Student: The target is a Mycobacterium ANTAR domain-containing protein: MRAVAAVVDSRAAIEQAKGVLMLVYGLTAERAFDVLVWRSQETNIKVRELAQRLLAELSAVDIPGPARETVDYLLLTLDERVT

The starting nanobody, numbered sequentially, is: QVQLVETGGGLVQAGGSLRLSCAASGRFLDLFSIAWFRQAPGTEREFVALINFNDKIYYADSVKGRFVISRDNDKNMAYLQMNSLKSEDTAIYYCGAALLWIGSVDYLKERIQYWGQGTQVTVSS

The predicted pose of the binder on its target:
Amino acid sequence: MRAVAAVVDSRAAIEQAKGVLMLVYGLTAERAFDVLVWRSQETNIKVRELAQRLLAELSAVDIPGPARETVDYLLLTLDERVT
Amino acid sequence: QVQLVETGGGLVQAGGSLRLSCAASGRFLDLFSIAWFRQAPGTEREFVALINFNDKIYYADSVKGRFVISRDNDKNMAYLQMNSLKSEDTAIYYCGAALLWIGSVDYLKERIQYWGQGTQVTVSS
């Protein structure tokens, strides 16, 4: 149970970090993962650890107003786009 | 872990053309933005052109309309086609690589992680 939960948690952090990199740099998921791998090789820090550190620091990142407004609008109108 | 080698420099008359090549080797090359800089004697290395990791292109004002940057990711090559050359274009031209650069070109030089050795371009009048 603990080992399975730890694996899920570390994989979730990597996928969340990839999502951030995909948004910020306009990357595919595969290229976003390659960024983490490159940093891992350069720093000798595991990809999971890098992802966790990145996510922990993101709370202090200030998002520009136009980007916030775009995401807010999109999120609040997703149900209108399906029809 | 990235190496860059410039070729294609030489002597050319004003109004002429040259094509510079930058051969890259290493891993994750498609994650790098590739830039050309140049340095004349007694000056600082100055920005010429950039093609970023998403193929967006930027030029210094002094070369717009005369120079064309491109890349071929299958061959790990970047190119600088230099047309309508002027004596002011005489310099050592360097290619440089920066991981995932999306910032202002004003700060790009400090973020270049790998530089080539440079190739001399001399424009005679």

Tutor: All structures and binding outcomes here are computer predictions, not measurements.

Student: Assume we introduce Y to F at position 114, in CDR3, where the tyrosine only grazes target W38 and E42. Is binding predicted to drop?

Tutor: No, it's predicted to rise, so this becomes the running best. F114 settles against target W38. The tyrosine's hydroxyl may have been awkwardly placed, though that doesn't mean the position needs a ring.

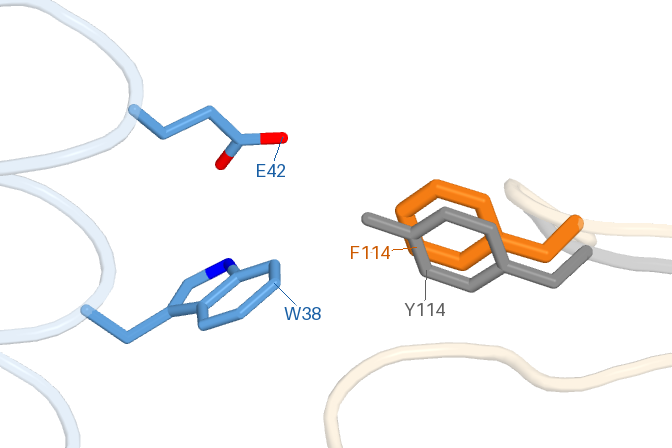
Y to F at position 114 near target W38 and E42, with the old side chain gray, the new one orange and target residues blue. Throughout, dashed lines are the polar contacts of just the one model drawn; a bond that most other predictions lack is treated as absent in the text.

Student: Next come F to I at position 28, L to I at 29 and D to S at 106. Only F28, in CDR1, has steady contacts, with target D34, V37 and W38. What is expected relative to the running best?

Tutor: Binding is likely impaired. None of the new residues holds a contact. Binder D30 and N54 lose hydrogen bonds to target R31 and Y25, while binder Q1 gains one to target E42 and binder L31 reaches target R31. The pose seems to shift, but no single mutation can be blamed.

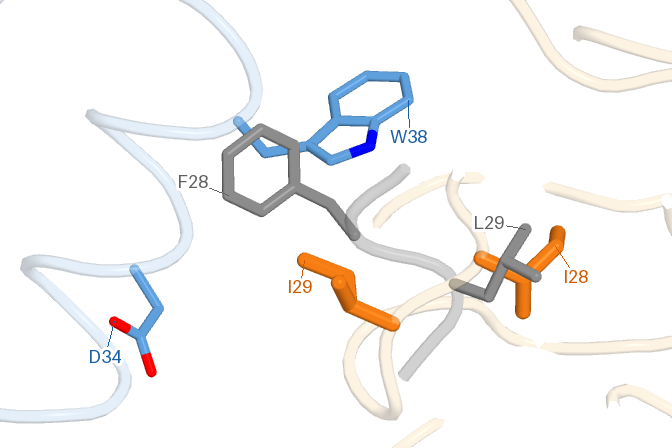
Mutations at positions 28 and 29, with the old binder overlaid on the new pose, beside target D34 and W38.

Student: Take R to Y at position 27, F to W at 53 and I to L at 102. R27 brushes target W38, and I102 lies against target V24 and Y25. F53, in CDR2, rests on target Y25 and L27, its backbone hydrogen-bonding to target R31. Can this candidate be regarded as beneficial?

Tutor: No, it is predicted to be severely detrimental, and no reliable pose emerges. Tryptophan may be too bulky for the place F53 fills, but the other mutations could contribute.

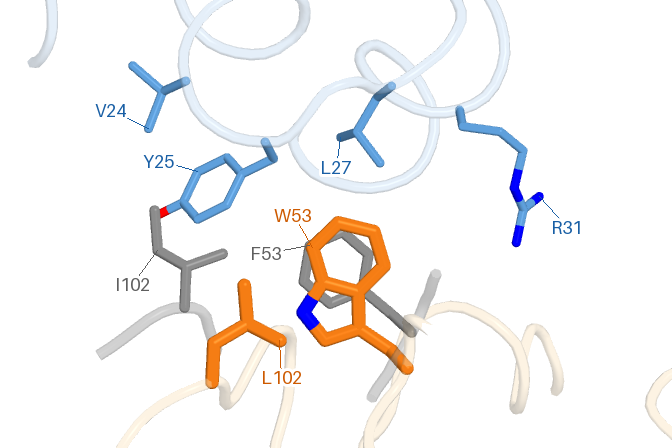
Mutations at positions 53 and 102, with target V24, Y25, L27 and R31.

Student: I'm thinking about F to L at position 28, F to M at 32 and F to V at 53. F28 and F32 both touch target W38, and F53 covers target Y25 and L27. Worth it?

Tutor: Probably not; binding is predicted to fall sharply, with no convincing placement of the binder. The replacements are hydrophobic, but may lack the broad, flat faces that fit against the target's aromatics.

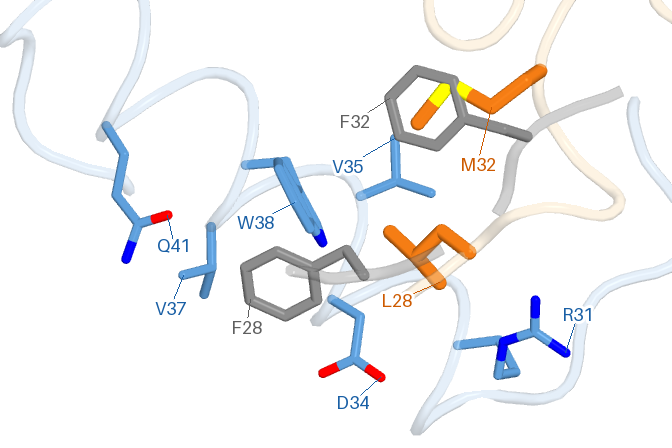
Mutations at positions 28 and 32, with target R31, D34, V35, V37, W38 and Q41.

Student: Suppose we make just I to A at position 102, in CDR3, trimming the side chain that meets target V24 and Y25. Is binding predicted to drop?

Tutor: Yes, it is. A102 only skims target Y25. Binder D30, F53 and N54 lose hydrogen bonds, although binder Q1 and L31 pick up target E42 and R31. With the loop otherwise unchanged, alanine probably leaves a gap.

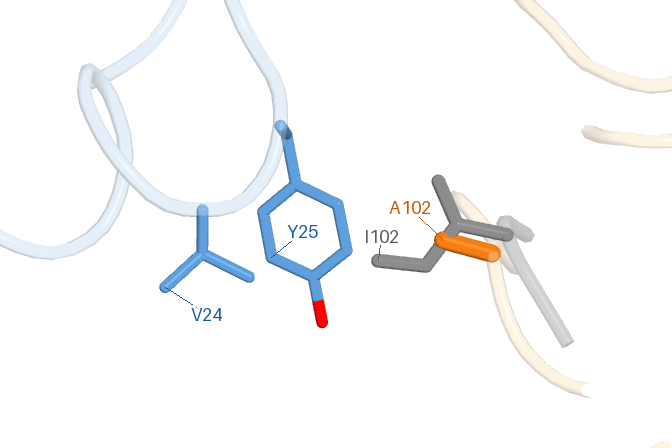
I to A at position 102, beside target V24 and Y25.

Student: What is the expected outcome of R to A at position 27, I to V at 102 and F to R at 114? R27 grazes target W38, I102 contacts target V24 and Y25, and F114 leans on target W38.

Tutor: Binding is likely weaker than for the running best. The pose is too uncertain to read contacts from, so the cause stays open.

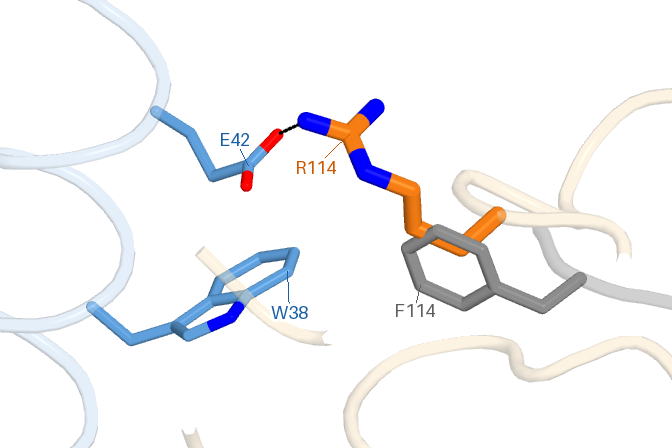
F to R at position 114, with target W38 and E42.

Student: F28, F32 and F114 all touch target W38. Would F to L at position 28, F to V at 32 and F to L at 114 be beneficial?

Tutor: No, the predicted loss is large, and there is no trustworthy pose. Removing all these rings together may leave the target's tryptophan poorly covered.

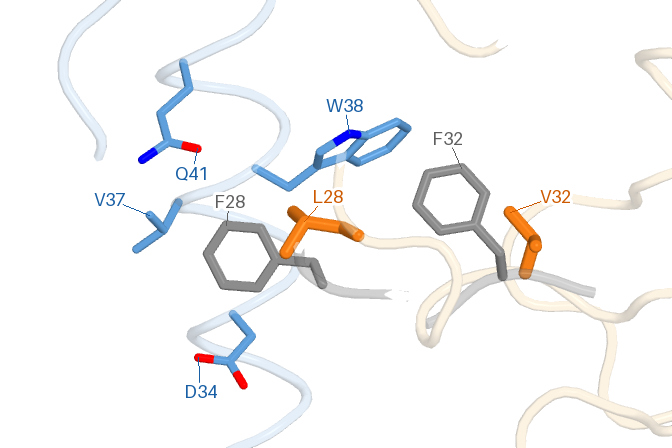
Mutations at positions 28 and 32, with target D34, V37, W38 and Q41.

Student: How about R to S at position 27, F to I at 28 and A to R at 98? R27 brushes target W38, F28 meets target D34, V37 and W38, and A98 has no steady partner. Worth it?

Tutor: Probably, yes. A gain in binding is predicted, and all three enter the running best. None of the new residues touches the target consistently, so contacts don't explain it. I28 also appeared in a candidate that fared worse, which suggests the accompanying mutations matter.

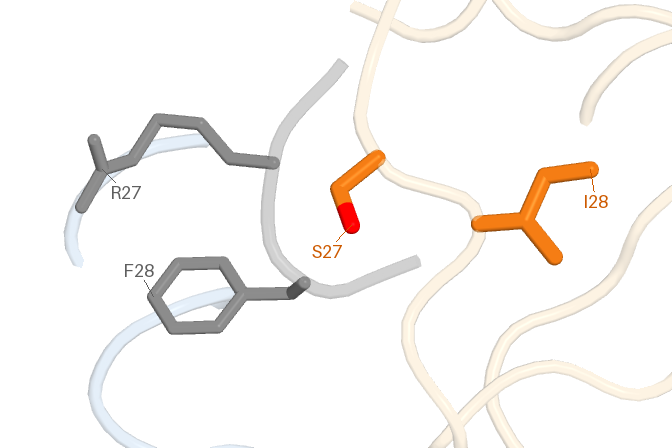
Mutations at positions 27 and 28, with the old binder overlaid on the new pose and no target residue near enough to draw.

Student: Assume N to Q at position 54, R to A at 98 and D to S at 106. N54 hydrogen-bonds to target R31 and the backbone of target Y25; the others have no lasting contact. Is binding predicted to drop?

Tutor: Yes, steeply, and the model finds no dependable pose. The longer glutamine may fit poorly, or reverting position 98 may undo part of the previous gain. This candidate can't separate those possibilities.

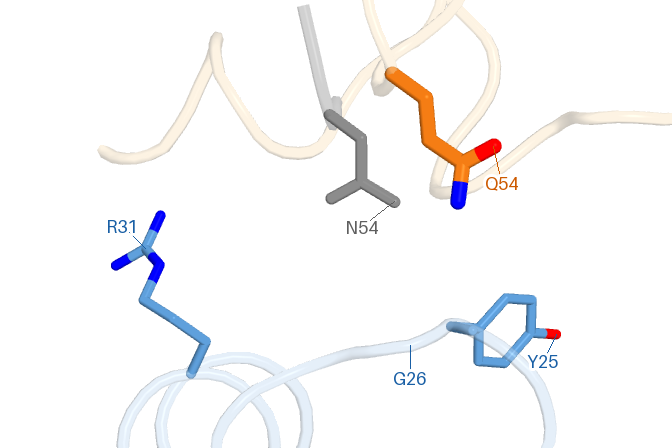
N to Q at position 54, with target Y25, G26 and R31.

Student: What should I expect from E to D at position 110, a CDR3 residue with no steady target contact?

Tutor: Binding is likely comparable, so the running best stays. D110 keeps the charge and also makes no regular contact. Binder N54 loses its hydrogen bond to the target Y25 backbone, which suggests that bond is dispensable.

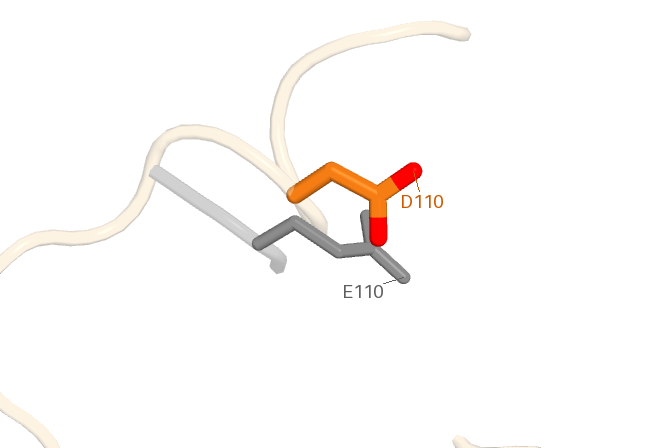
E to D at position 110, with no target residue near enough to draw.

Student: Consider L to I at position 29, W to F at 101 and I to A at 102. Only I102 has a steady partner, target Y25. Is this beneficial for engaging the target?

Tutor: Yes, it is predicted to be, and this is the new running best. A102 sits against target Y25, and F101 just reaches it. Binder I28 gains target D34, while binder L31 leaves target D34 and V35, and binder D30 loses its backbone bond to target R31. A102 alone was unfavorable in an earlier background, so perhaps a smaller neighbor at 101 lets the loop approach closely enough for alanine to suffice.

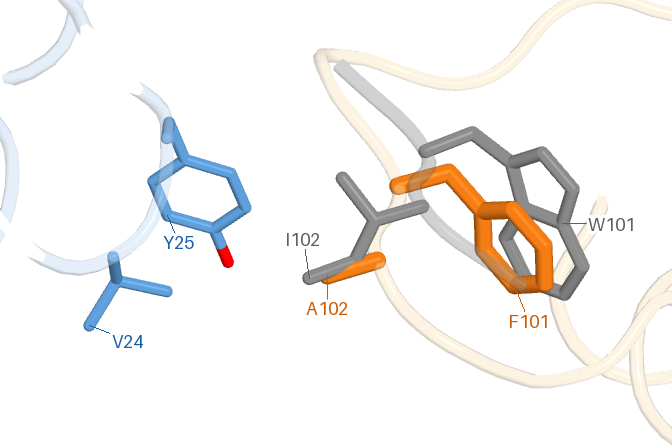
Mutations at positions 101 and 102, beside target V24 and Y25.

Student: I'm weighing F to W at position 32, F to L at 53 and A to G at 102. F32 lies on target W38, F53 on target Y25 and L27, and A102 on target Y25. Worth it?

Tutor: Probably not; predicted binding falls a long way, leaving no credible pose. The mutations add bulk near target W38 while removing a ring and a methyl near target Y25, and either could spoil the fit.

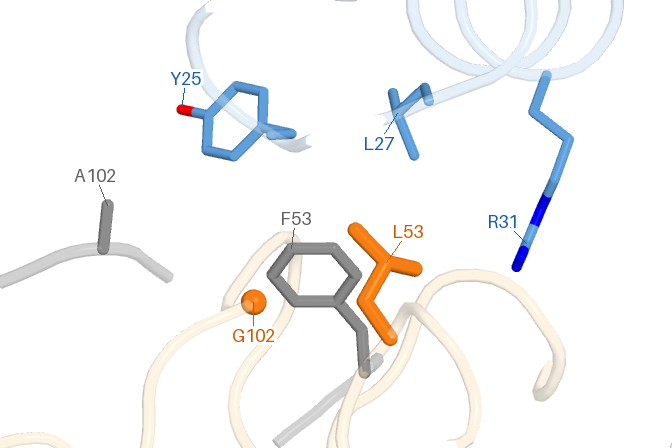
Mutations at positions 53 and 102, with target Y25, L27 and R31.

Student: Suppose we make D to S at position 106 alone. That aspartate has no stable target contact. Is binding predicted to drop?

Tutor: No, it's predicted to stay level, and D106 is kept. Serine finds no partner either. That hints that other mutations drove the earlier losses involving S106, though the background differed.

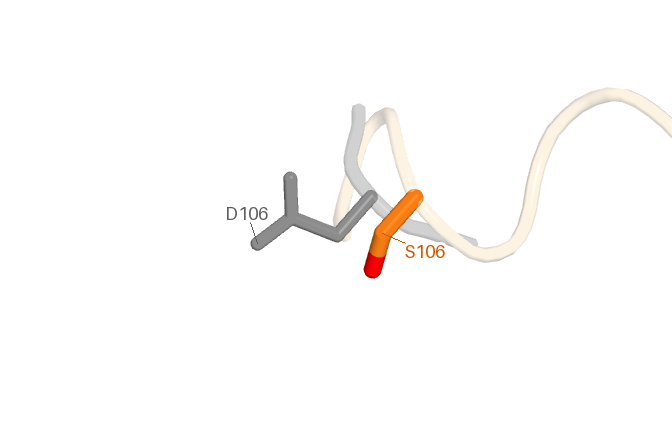
D to S at position 106, with no target residue near enough to draw.

Student: What is expected from S to N at position 27, F to L at 32 and F to S at 53? S27 now grazes target W38, F32 rests on it, and F53 covers target Y25 and L27.

Tutor: Binding is likely far poorer than for the running best, with no reliable pose. A small, polar serine probably can't cover the hydrophobic patch under F53, though the ring at 32 is lost too.

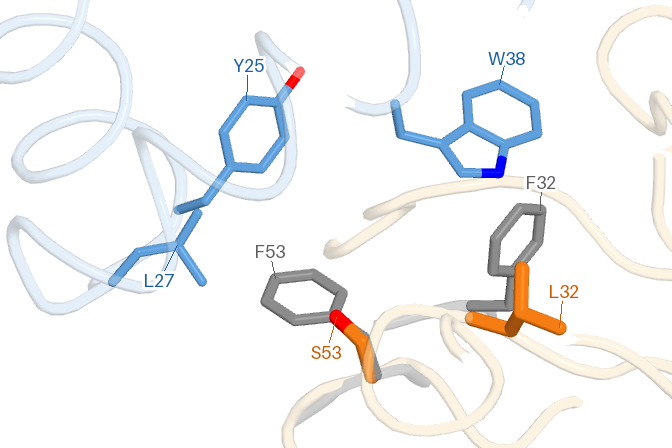
Mutations at positions 32 and 53, overlaid on the earlier pose, with target Y25, L27 and W38.

Student: Binder L100, in CDR3, nestles among target Y25, L27 and V35. Can L to A at position 100 be regarded as beneficial?

Tutor: No, it is predicted to be highly detrimental, and the binder no longer docks convincingly. Here a single mutation is responsible. Leucine's branched side chain probably plugs a hydrophobic hollow that alanine is too short to fill.

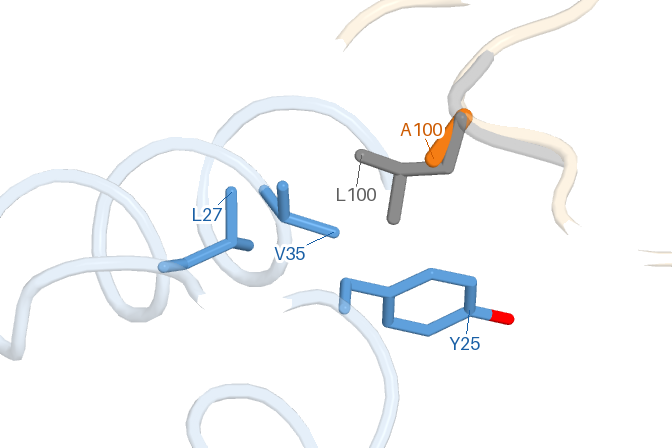
L to A at position 100, overlaid on the earlier pose, with target Y25, L27 and V35.

Student: How about I to Q at position 28, L to M at 31 and F to Q at 114? I28 touches target D34 and W38, L31 touches target R31, and F114 touches target W38. Worth it?

Tutor: Probably not; a large fall in binding is predicted. M31 reaches target L27 as well as R31, but neither glutamine keeps a contact. Losing nonpolar cover on both sides of target W38 together may be the cost.

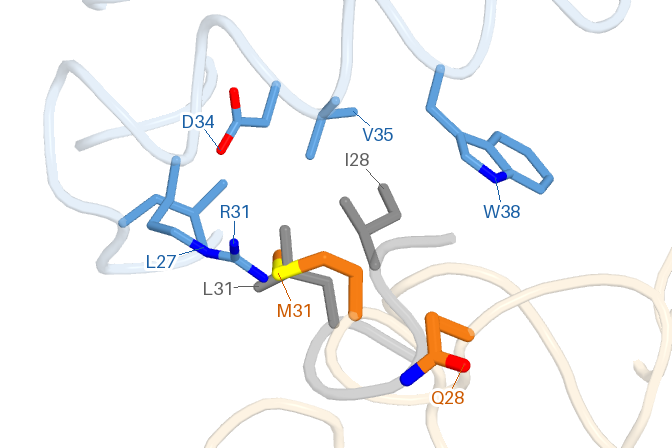
Mutations at positions 28 and 31, with target L27, R31, D34, V35 and W38.

Student: Assume L to Q at position 31, F to M at 53 and F to M at 101. L31 lies along target R31, F53 sits on target Y25 and L27, and F101 skims target Y25. Is binding predicted to drop?

Tutor: Yes, heavily, and no pose can be trusted. Flexible methionine may be a poor substitute for a rigid ring. Every replacement of F53 so far accompanies a large predicted loss, though always alongside other mutations.

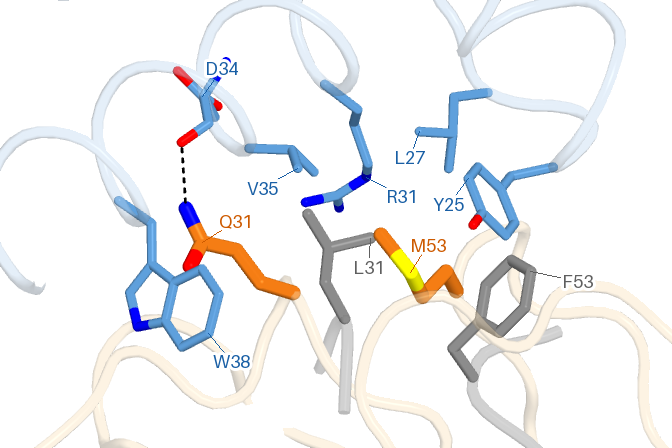
Mutations at positions 31 and 53, with target Y25, L27, R31, D34, V35 and W38.

Student: What is the expected outcome of I to F at position 28, A to L at 102 and F to Y at 114? I28 meets target D34 and W38, A102 target Y25, and F114 target W38.

Tutor: Binding is likely impaired relative to the running best. Yet F28 adds target V37, L102 adds target V24, and binder L31 regains target D34 and V35, while Y114 only brushes target W38 and E42. Restoring the tyrosine may contribute, given the first candidate. Touching more of the target needn't improve the prediction.

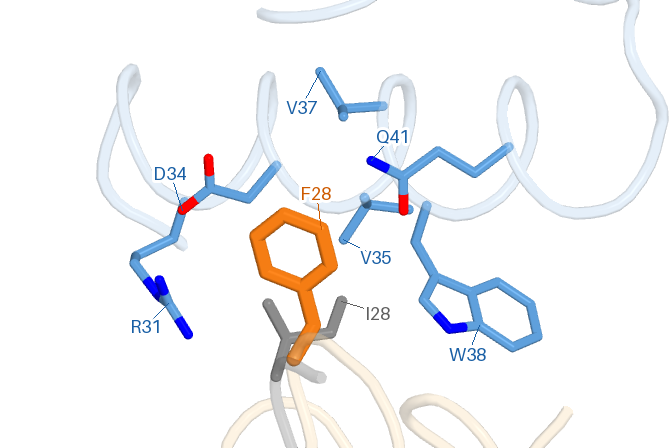
I to F at position 28, with target R31, D34, V35, V37, W38 and Q41.

Student: Would F to E at position 114 be beneficial, replacing a ring that rests on target W38?

Tutor: No, it is predicted to be inconsequential, so F114 stays. E114 holds no steady contact, so the ring appears dispensable in this background. The earlier gain may owe more to removing tyrosine than to adding phenylalanine.

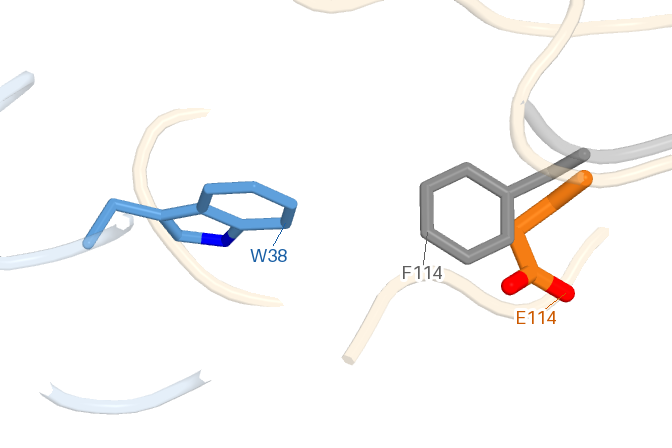
F to E at position 114, beside target W38.

Student: Which design is best overall?

Tutor: The one carrying S27, I28, I29, R98, F101, A102 and F114. It is predicted to bind far better than the start, with moderate confidence in the modelled interface.

Its sequence is: QVQLVETGGGLVQAGGSLRLSCAASGSIIDLFSIAWFRQAPGTEREFVALINFNDKIYYADSVKGRFVISRDNDKNMAYLQMNSLKSEDTAIYYCGARLLFAGSVDYLKERIQFWGQGTQVTVSS

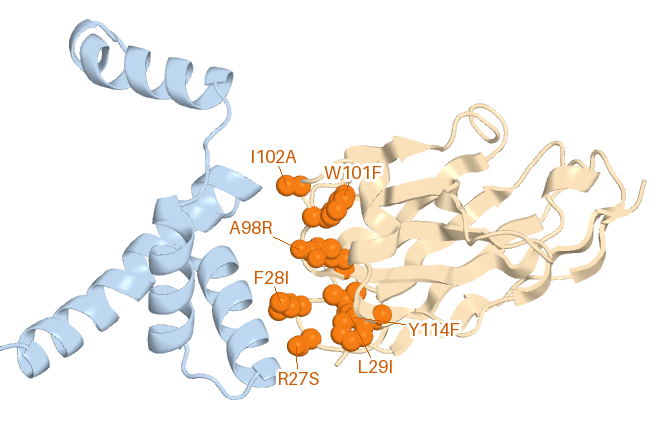
The whole final complex, target pale blue and binder pale orange, with side chains that differ from the start as orange spheres.

Student: So what does this target want from a binder?

Tutor: The predictions favor hydrophobic cover over two patches. At target Y25, L27 and V35, the clearest need is a side chain like leucine at binder position 100. Phenylalanine looks preferred at 53, and a small A102 suits target Y25 in the company of I29 and F101.

At target W38, on a helix, binder I28, F32, L99 and F114 supply the cover. Phenylalanine looks preferred at 32, although, as with 53, no mutation isolates it. Position 114 tolerates glutamate but does less well with tyrosine. Around these patches, binder D30 forms a salt bridge with target R31, binder L31 lies along that arginine, and binder Q1 makes a backbone hydrogen bond to target E42. Positions 106 and 110 accept the modest changes tried.

The predictions argue against shrinking L100, replacing F32 or F53, stripping several nonpolar groups from around target W38 at once, and adding bulk merely to gain contacts.